Interviewer: The target is the high-potential iron-sulfur protein from Chitinibacteraceae.

Target sequence: MPTRRTFLLQTLPAASLAMVLARVVRAEDPLLAESDPDAIKLSYVADASKVDKARHPSYAAGQRCDTCELYNPPANSATGACSLIKGKQVAGAGWCDQYVP

Starting antibody Fv, numbered sequentially along each chain: VH: EVQLVESGGGLVQPGGSLRLSCAASGFTLGWFAMNWVRQAPGKGLEWVGEIGDDDDDDTTHYAESVKGRFTISRDDSKNSLYLQMNSLKTEDTAVYYCAREFIIYSPSGIPSIHYDPWGQGTTVTVSS VL: DIVMTQTPLSLSVTPGQPASISCKSSQSLLYGGVKTYLNWVLQKPGQSPQRLIYEASKRAKGVPDRFSGSGSGTDFTLKISRVEAEDVGVYYCMQSEESLTFGQGTKLEIK

Backbone model:
Amino acid sequence: MPTRRTFLLQTLPAASLAMVLARVVRAEDPLLAESDPDAIKLSYVADASKVDKARHPSYAAGQRCDTCELYNPPANSATGACSLIKGKQVAGAGWCDQYVP
Amino acid sequence: EVQLVESGGGLVQPGGSLRLSCAASGFTLGWFAMNWVRQAPGKGLEWVGEIGDDDDDDTTHYAESVKGRFTISRDDSKNSLYLQMNSLKTEDTAVYYCAREFIIYSPSGIPSIHYDPWGQGTTVTVSS
Amino acid sequence: DIVMTQTPLSLSVTPGQPASISCKSSQSLLYGGVKTYLNWVLQKPGQSPQRLIYEASKRAKGVPDRFSGSGSGTDFTLKISRVEAEDVGVYYCMQSEESLTFGQGTKLEIK
């Protein structure tokens, strides 16, 4: 019986490569808008300096997507993939309430 | 402060039932797959089962040794993971850990899989 | 299930000396010719497990560079170039290609 990990990996044989590519974020994918429902669920802002600290007391200076373990940009890019967001990029200077140091 | 705290362990007789809880703080459980792993006294780590994130429709999988007896569930309103253990056996005696699984997708398509954090564990003793 | 076999099961090391732990899997952990789903986890005395190495050779965040992982396919090695007192604990290799399975563990002690 496949696990979630097994299911993900079983879709990577050469014949299934198109399905894997459809699930990954690409460099040409659009930037996540702050008005996007997923951005709202994450309290995402594209600029960490705009975080409402009264609403997010756990926020600390230096927390940014580009210091978050879930962030994976292309080389030399100001935007990149976030594991929690499908089909869109996030700003490296951004922040969300699921930050992983 | 990302943290997982297990609770609900205790002493139970063979054939009994017990429900373990794993409370998350500092992150929202539904964004991540979650795992239960146990460690019998003096033994190594043994995977018990997993539950997928909200996008995976909370699909569960179990080790063969617990299948049909254990059930993993999640309550998003309490940000908590549960392990319902039925028909307990002495070999189920262990410290039970929950662990967050997260996946980093990349432009290449093949993910990186990580398990962090782990909770402190809760002890289950199955003894007459 | 993928069987993970560790050797040795225990090590006693003088501080400052190197240590090496081997792990063998019953099938290849190289997926798609690209990523190797072999992890190393450390459980320090009285603590929960913590990430050490992922993808056979990549250090988890905050892990000192004296730890290194190597290998591919079915044969893997964790090395500690200079063992320190804080390195005591049980080291597990763990595959994440399918349902998690762990090696038996290697207990590292300071001599």
């Amino acid at each position: 019986m496949p696990t979630r990990r097994t299911f993900l990996l079983q879709t990577l044989p050469a014949a299934s490569l198109a399905m894997v590519l459809a699930r990954v974020v690409r460099a040409e994918d659009p930037l996540l808008a702050e008005s996007d429902p997923d951005a709202i669920k994450l309290s995402y802002v594209a600029d960490a300096s705009k975080v409402d600290k009264a609403r997010h007391p756990s926020y600390a200076a230096g927390q940014r997507c580009d210091t978050c373990e879930l962030y994976n940009p292309p080389a030399n890019s100001a935007t990149g993939a976030c594991s929690l967001i499908k089909g869109k990029q996030v700003a490296g200077a951004g922040w969300c309430d699921q930050y992983v140091p | 402060e990302v943290q997982l705290v297990e609770s609900g362990g205790g002493l139970v007789q063979p054939g009994g039932s017990l429900r373990l809880s794993c409370a998350a703080s500092g992150f929202t459980l539904g964004w991540f797959a979650m795992n239960w792993v146990r460690q019998a006294p003096g033994k190594g780590l043994e995977w018990v089962g997993e539950i997928g994130d909200d996008d995976d429709d909370d699909t569960t999988h179990y080790a063969e040794s617990v299948k049909g007896r254990f059930t993993i569930s999640r309550d998003d309103s309490k940000n908590s993971l549960y392990l319902q253990m039925n028909s307990l056996k002495t070999e189920d005696t262990a410290v039970y850990y929950c662990a967050r699984e997260f996946i980093i997708y990349s432009p290449s398509g093949i993910p990186s899989i990580h398990y962090d954090p782990w909770g402190q564990g809760t002890t289950v003793t199955v003894s007459s | 299930d993928i069987v993970m076999t560790q050797t040795p099961l225990s090590l006693s090391v003088t501080p400052g000396q190197p240590a090496s732990i081997s792990c063998k899997s019953s099938q290849s952990l190289l997926y798609g010719g690209v990523k190797t789903y072999l992890n190393w986890v450390l459980q320090k005395p009285g603590q929960s497990p913590q990430r050490l190495i992922y993808e056979a050779s990549k250090r988890a965040k905050g892990v000192p560079d004296r730890f290194s992982g190597s290998g591919s396919g079915t044969d893997f090695t964790l090395k500690i170039s200079r063992v320190e007192a804080e390195d005591v604990g049980v080291y597990y290799c763990m595959q994440s290609e399918e349902s998690l399975t762990f090696g038996q563990g290697t207990k590292l002690e300071i001599k």

All structures and effects on binding here are a prediction model's estimates, not measurements.

What does the first trial, VH D56Q+E101W in CDR-H2 and CDR-H3, do?

Designer: The prediction is about level, so the parent stays. In a shifted pose, both previously idle positions reach the target: VH Gln56 hydrogen-bonds to the backbone of its Ala15 and Ser16, and VH Trp101 rests against its Ser16 and Leu17. These extra contacts bring no evident benefit.

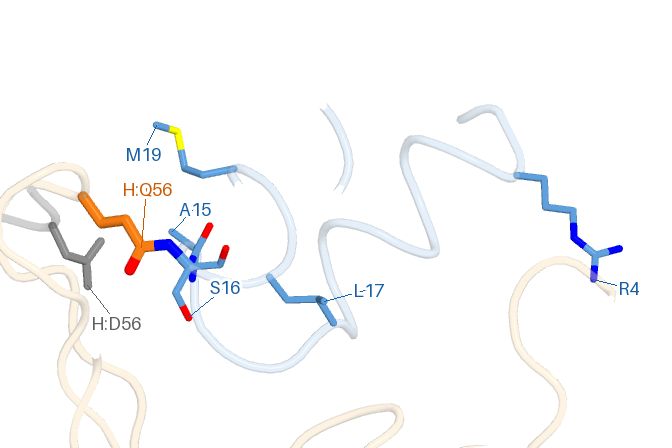
VH D56Q near target Ala15, Ser16 and Met19, with the old side chain gray, the new one orange and target residues blue. Here and below, any dashes link polar atoms that lie close in one sampled model; a bond that most other predictions lack is treated as absent in the text.

Interviewer: And VH W31D in CDR-H1, with VL S96T in CDR-L3?

Designer: That comes out far behind in the prediction. VH Trp31 lies against target Lys41, Leu42, Leu84 and Gln98, a partly greasy patch that probably suits a small acid poorly. The variant cannot be placed reliably, however, and neither mutation is isolated.

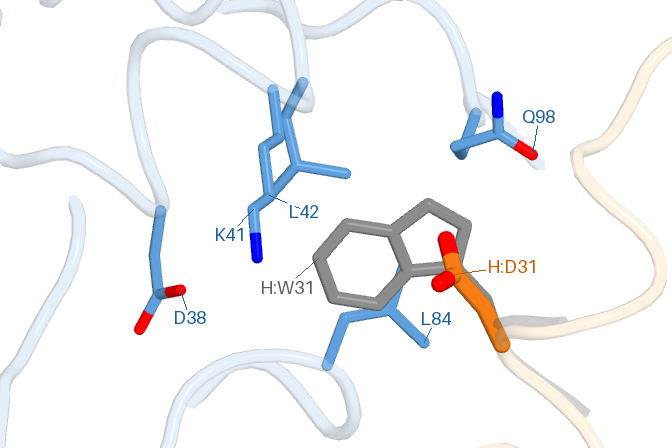
VH W31D, overlaid on the parent's pose, near target Lys41, Leu42, Leu84 and Gln98.

Interviewer: What about VH F27S+D54W, in CDR-H1 and CDR-H2?

Designer: It is predicted to bind more tightly and becomes the parent. VH Asp54 has no stable partner, whereas tryptophan covers target Leu84 and Lys86 and hydrogen-bonds to the Ser83 backbone. VH position 27 only grazes the target either way, making tryptophan the likelier contributor.

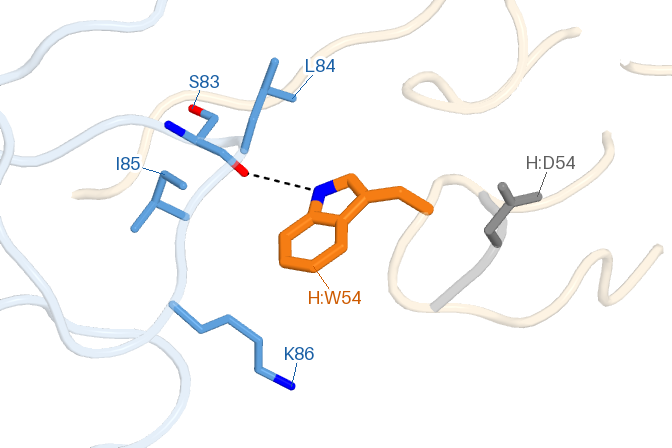
VH D54W beside target Ser83, Leu84 and Lys86.

Interviewer: Next door, VH D55Q+D56E?

Designer: Binding is less likely, by the model. VH Glu56 preserves a salt bridge to target Arg4, but neutral VH Gln55 gives up the one to target Lys86, a plausible cause. VH Trp54 also loses its hydrogen bond.

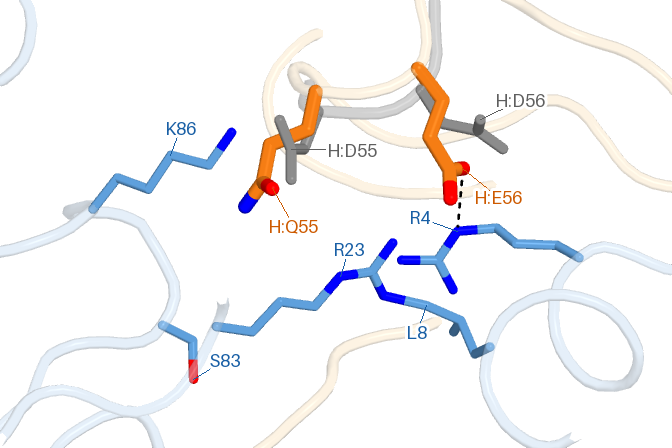
VH D55Q+D56E with target Arg4 and Lys86.

Interviewer: How does VH D53G+Y105N, in CDR-H2 and CDR-H3, fare?

Designer: It falls behind in the prediction. Glycine drops a salt bridge to target Arg4. VH Asn105 keeps the backbone hydrogen bond to target Asn72, but loses the tyrosine's packing against target Val25, Ala81, Cys82 and Ser83. Either loss could matter.

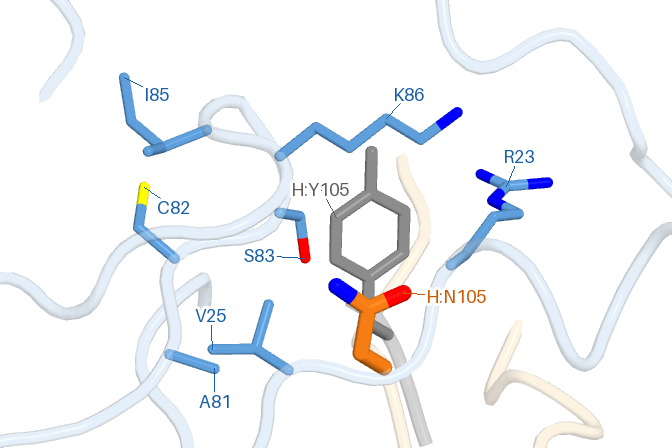
VH Y105N near target Val25, Ala81, Cys82 and Ser83.

Interviewer: Take VH R100T+I113L with VL E97D, all in the CDR3 loops.

Designer: Predicted binding is weaker. VH Leu113 still meets target Arg5, but VL Asp97 loses a backbone hydrogen bond to target Thr6. VH position 100 has little contact to lose, though VH Trp31 and Phe102 each shed some packing.

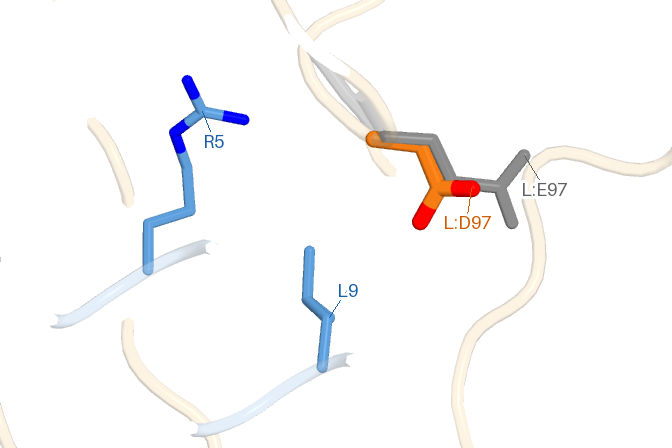
VL E97D beside target Arg5 and Leu9.

Interviewer: What of VH S27F+I104T+I113Y, a CDR-H1 reversion with two CDR-H3 mutations?

Designer: This comes out ahead in the prediction and is carried forward. VH Thr104 and Tyr113 keep their predecessors' contacts with target Glu69 and Arg5, respectively, while VH Phe27 stays peripheral. The pose moves, adding hydrogen bonds from VH Tyr105 to target Arg23 and from the VH Ser106 backbone to target Asn72, which may explain the gain.

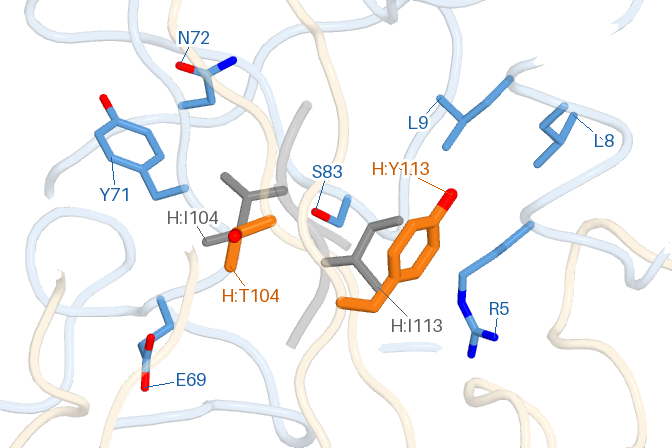
VH I104T+I113Y with target Arg5, Glu69 and Asn72.

Interviewer: And VH W31D+E101M?

Designer: The model makes it less likely to bind. VH Asp31 only brushes the patch that tryptophan covers, and VH Met101 forfeits the salt bridges that glutamate now makes to target Arg4 and Arg5. Both trials containing VH W31D suffer, suggesting the ring matters.

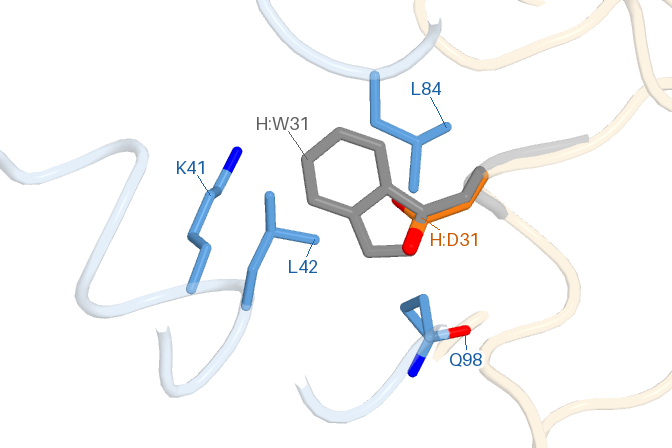
VH W31D facing target Lys41, Leu42, Leu84 and Gln98.

Interviewer: Suppose VH W31L+W54E joins VL K61S in CDR-L2?

Designer: Weaker binding is predicted. VH Leu31 retains target Leu84 and Gln98 but misses Lys41 and Leu42. VH Glu54 trades tryptophan's packing for a salt bridge to target Lys41, and VL Ser61 scarcely reaches target Pro101. Smaller side chains seem to leave too much uncovered.

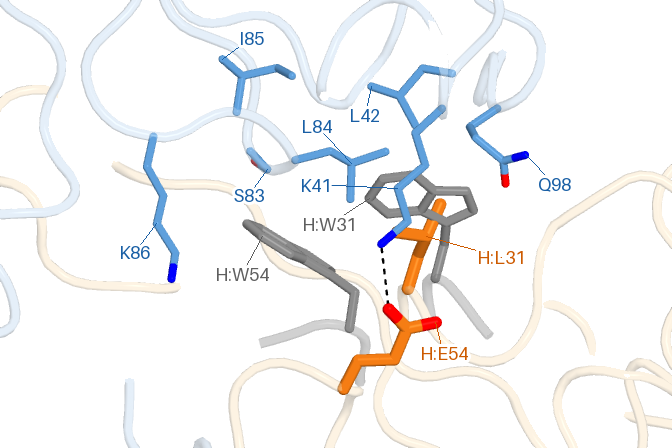
VH W31L+W54E near target Lys41, Leu84, Lys86 and Gln98.

Interviewer: What happens with VH T28Y+G52Q+D56Y, across CDR-H1 and CDR-H2?

Designer: It trails the parent in the prediction. VH Tyr28 keeps the backbone hydrogen bond to target Gln98 but lacks threonine's side-chain bond. VH Gln52 gains packing against target Arg4, while VH Tyr56 abandons the Arg4 salt bridge for target Met19. The new packing apparently cannot repay those polar losses.

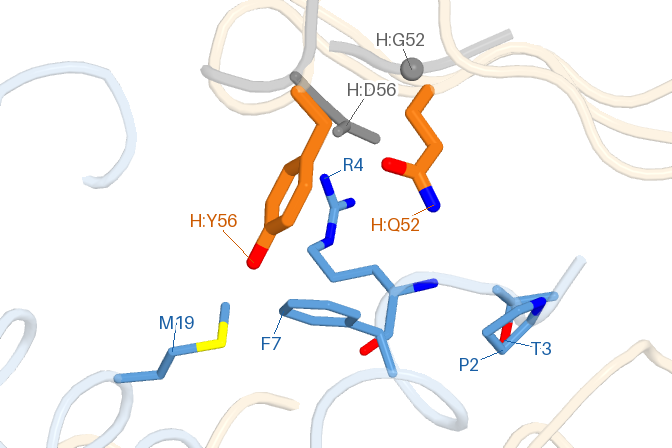
VH G52Q+D56Y with target Arg4 and Met19.

Interviewer: And VH G52V with VL Y31L+S96G, in CDR-L1 and CDR-L3?

Designer: That is expected to bind more weakly. VL Leu31 still touches target Leu9 but has no hydroxyl to bond with its backbone; VL Gly96 keeps its bond to target Arg5. VH Val52 gains contact with target Arg4, and in the altered pose VH Trp54 leaves target Leu84 and Lys86, possibly at a cost.

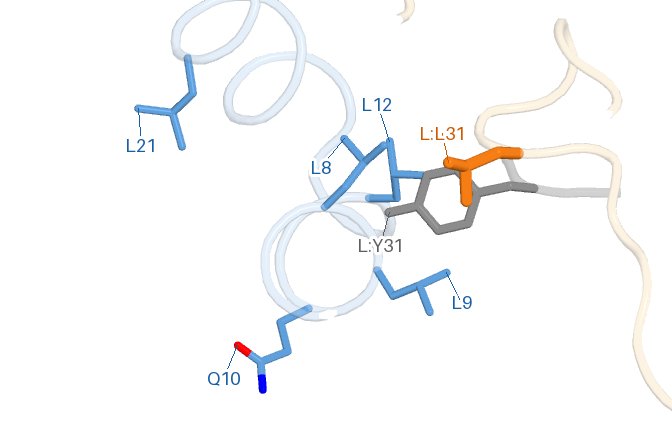
VL Y31L beside target Leu9 and Leu12.

Interviewer: Within CDR-H3, VH R100M+P111W+Y113W?

Designer: The prediction puts it behind. VH Trp111 meets target Arg23, where proline meets target Leu9, and the other two positions keep their contacts. VH Phe102 loses target Val100 and VH Ser106 its hydrogen bond, so the bulk may disturb the loop.

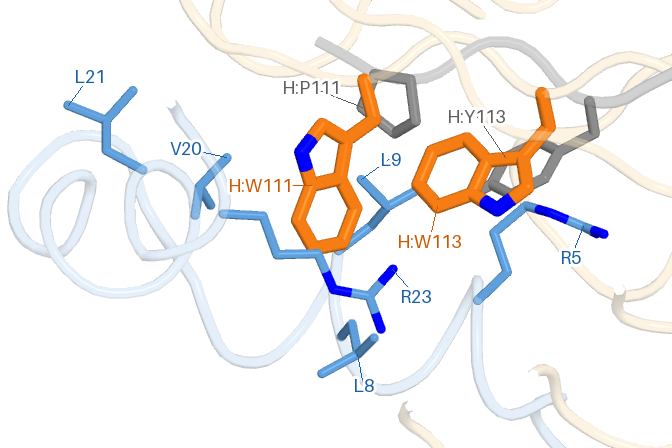
VH P111W+Y113W near target Arg5, Leu9 and Arg23.

Interviewer: How about VH G109Q+Y113E with VL S96E?

Designer: Predicted binding is essentially unchanged, and the parent stays. VH Gln109 gains packing against target Val24, and VH Glu113 still contacts target Arg5. In the shifted pose, VL Glu96 and VH Ser106 lose backbone hydrogen bonds, perhaps cancelling the gain.

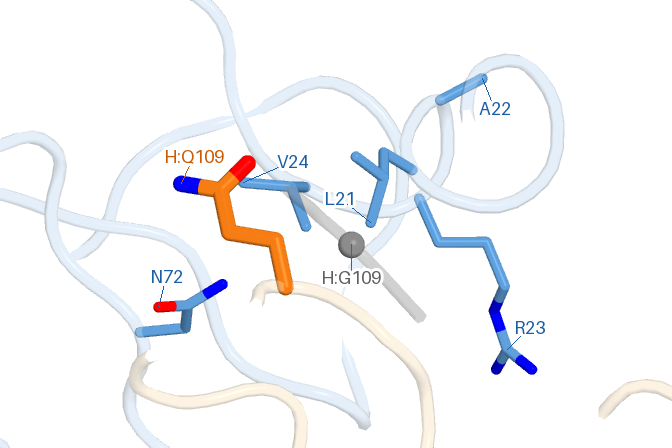
VH G109Q beside target Arg23 and Val24.

Interviewer: And VH E101R+I103T in CDR-H3, with VL Y37K in CDR-L1?

Designer: By the model it is more likely to bind, and it becomes the parent. VH Arg101 loses the salt bridges to target Arg4 and Arg5, VL Lys37 loses target Leu9, and VH Thr103 keeps the backbone bond to target Ser83. The pose changes and VL Lys61 reaches target Glu69, but the contacts do not readily explain the improvement.

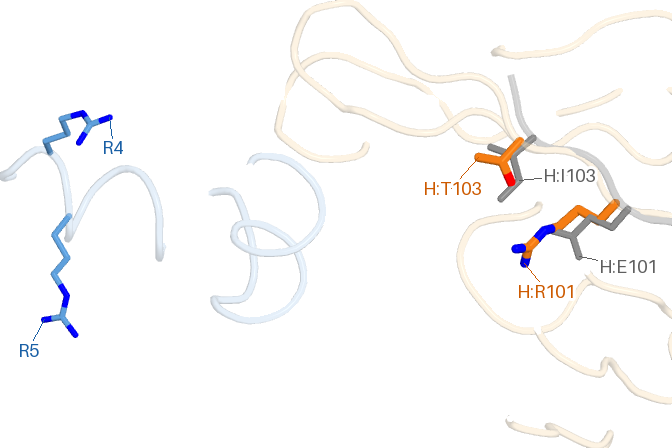
VH E101R+I103T with target Arg4 and Arg5.

Interviewer: In the same VH loop, T104V+P107S?

Designer: It ties in the prediction and is not kept. Although the pose moves, old and new residues alike only skim the target, near its Glu69 and Asn72.

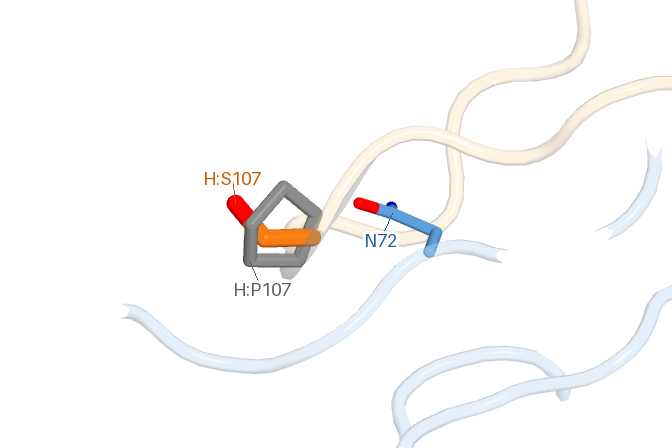
VH P107S near target Asn72.

Interviewer: What does VH I110V with VL G32N+E97L do?

Designer: The model sees little difference, so the parent remains. VH position 110 grazes target Val20 with either side chain, and the two VL loop positions have little or no contact before or after.

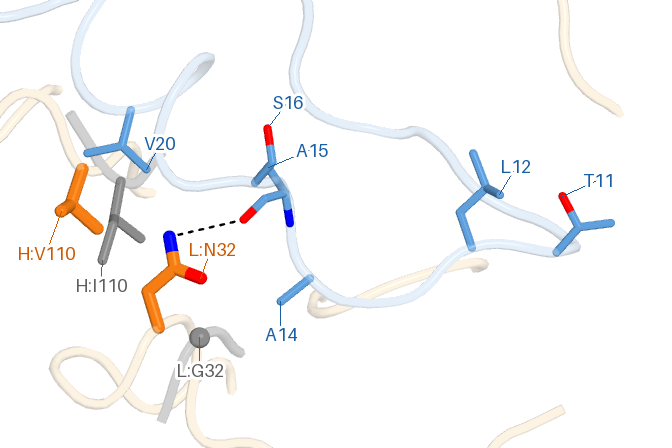
VL G32N and VH I110V near target Thr11, Leu12 and Val20.

Interviewer: And VH T28I+T104Y+Y105H?

Designer: It is predicted to bind much more weakly. VH Ile28 lacks the hydroxyl that bonds to target Gln98. VH Tyr104 now presses against target Glu69, and in the shifted pose VH His105 loses both the packing against target Arg23 and the backbone bond to target Asn72. The three mutations may share the blame.

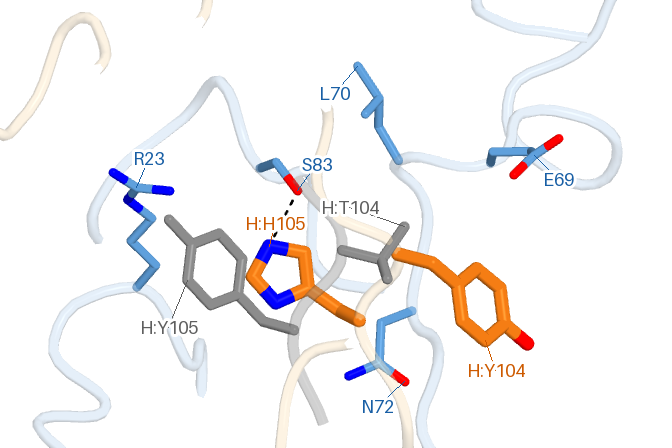
VH T104Y+Y105H with target Arg23, Glu69 and Asn72.

Interviewer: Which design is best overall?

Designer: The one carrying VH D54W+E101R+I103T+I104T+I113Y and VL Y37K, far ahead of the start in the prediction and with a confidently modelled interface.

Its sequence: VH: EVQLVESGGGLVQPGGSLRLSCAASGFTLGWFAMNWVRQAPGKGLEWVGEIGDWDDDDTTHYAESVKGRFTISRDDSKNSLYLQMNSLKTEDTAVYYCARRFTTYSPSGIPSYHYDPWGQGTTVTVSS VL: DIVMTQTPLSLSVTPGQPASISCKSSQSLLYGGVKTKLNWVLQKPGQSPQRLIYEASKRAKGVPDRFSGSGSGTDFTLKISRVEAEDVGVYYCMQSEESLTFGQGTKLEIK

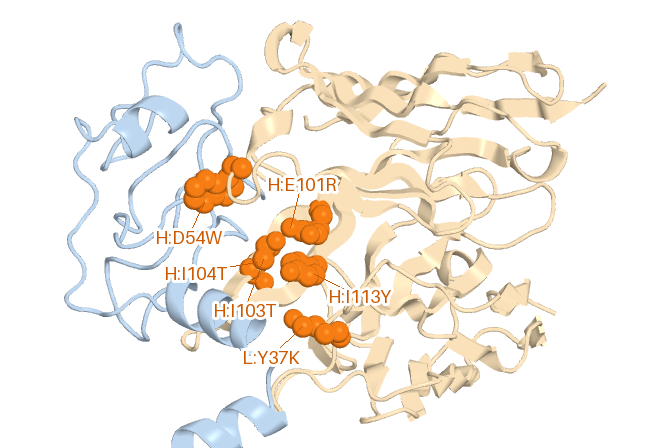
The final complex, with the target pale blue, the binder pale orange and side chains that differ from the start as orange spheres.

Interviewer: What does this target want from a binder?

Designer: The predictions favor large aromatics around target Leu84: VH Trp31 toward its Leu42, and VH Trp54 toward its Lys86. In CDR-H3, VH Phe102 covers target Glu69, Leu70 and Val100, while VH Tyr105 lies against target Arg23 and Ser83.

They also favor polar anchors: the VH Thr28 hydroxyl at target Gln98, acidic VH Asp55 at target Lys86, and basic VL Arg51 and Lys61 at target Glu69. Backbone hydrogen bonds tie VH Thr103 and Tyr105 to target Ser83 and Asn72.

Because the mutations come in groups, individual preferences remain inferences. Salt bridges to target Arg4 and Arg5 appear dispensable in the final pose. The predictions argue against shrinking the aromatics at VH 31, 54 and 105, neutralizing VH Asp55, or replacing VH Thr28 with something bulkier.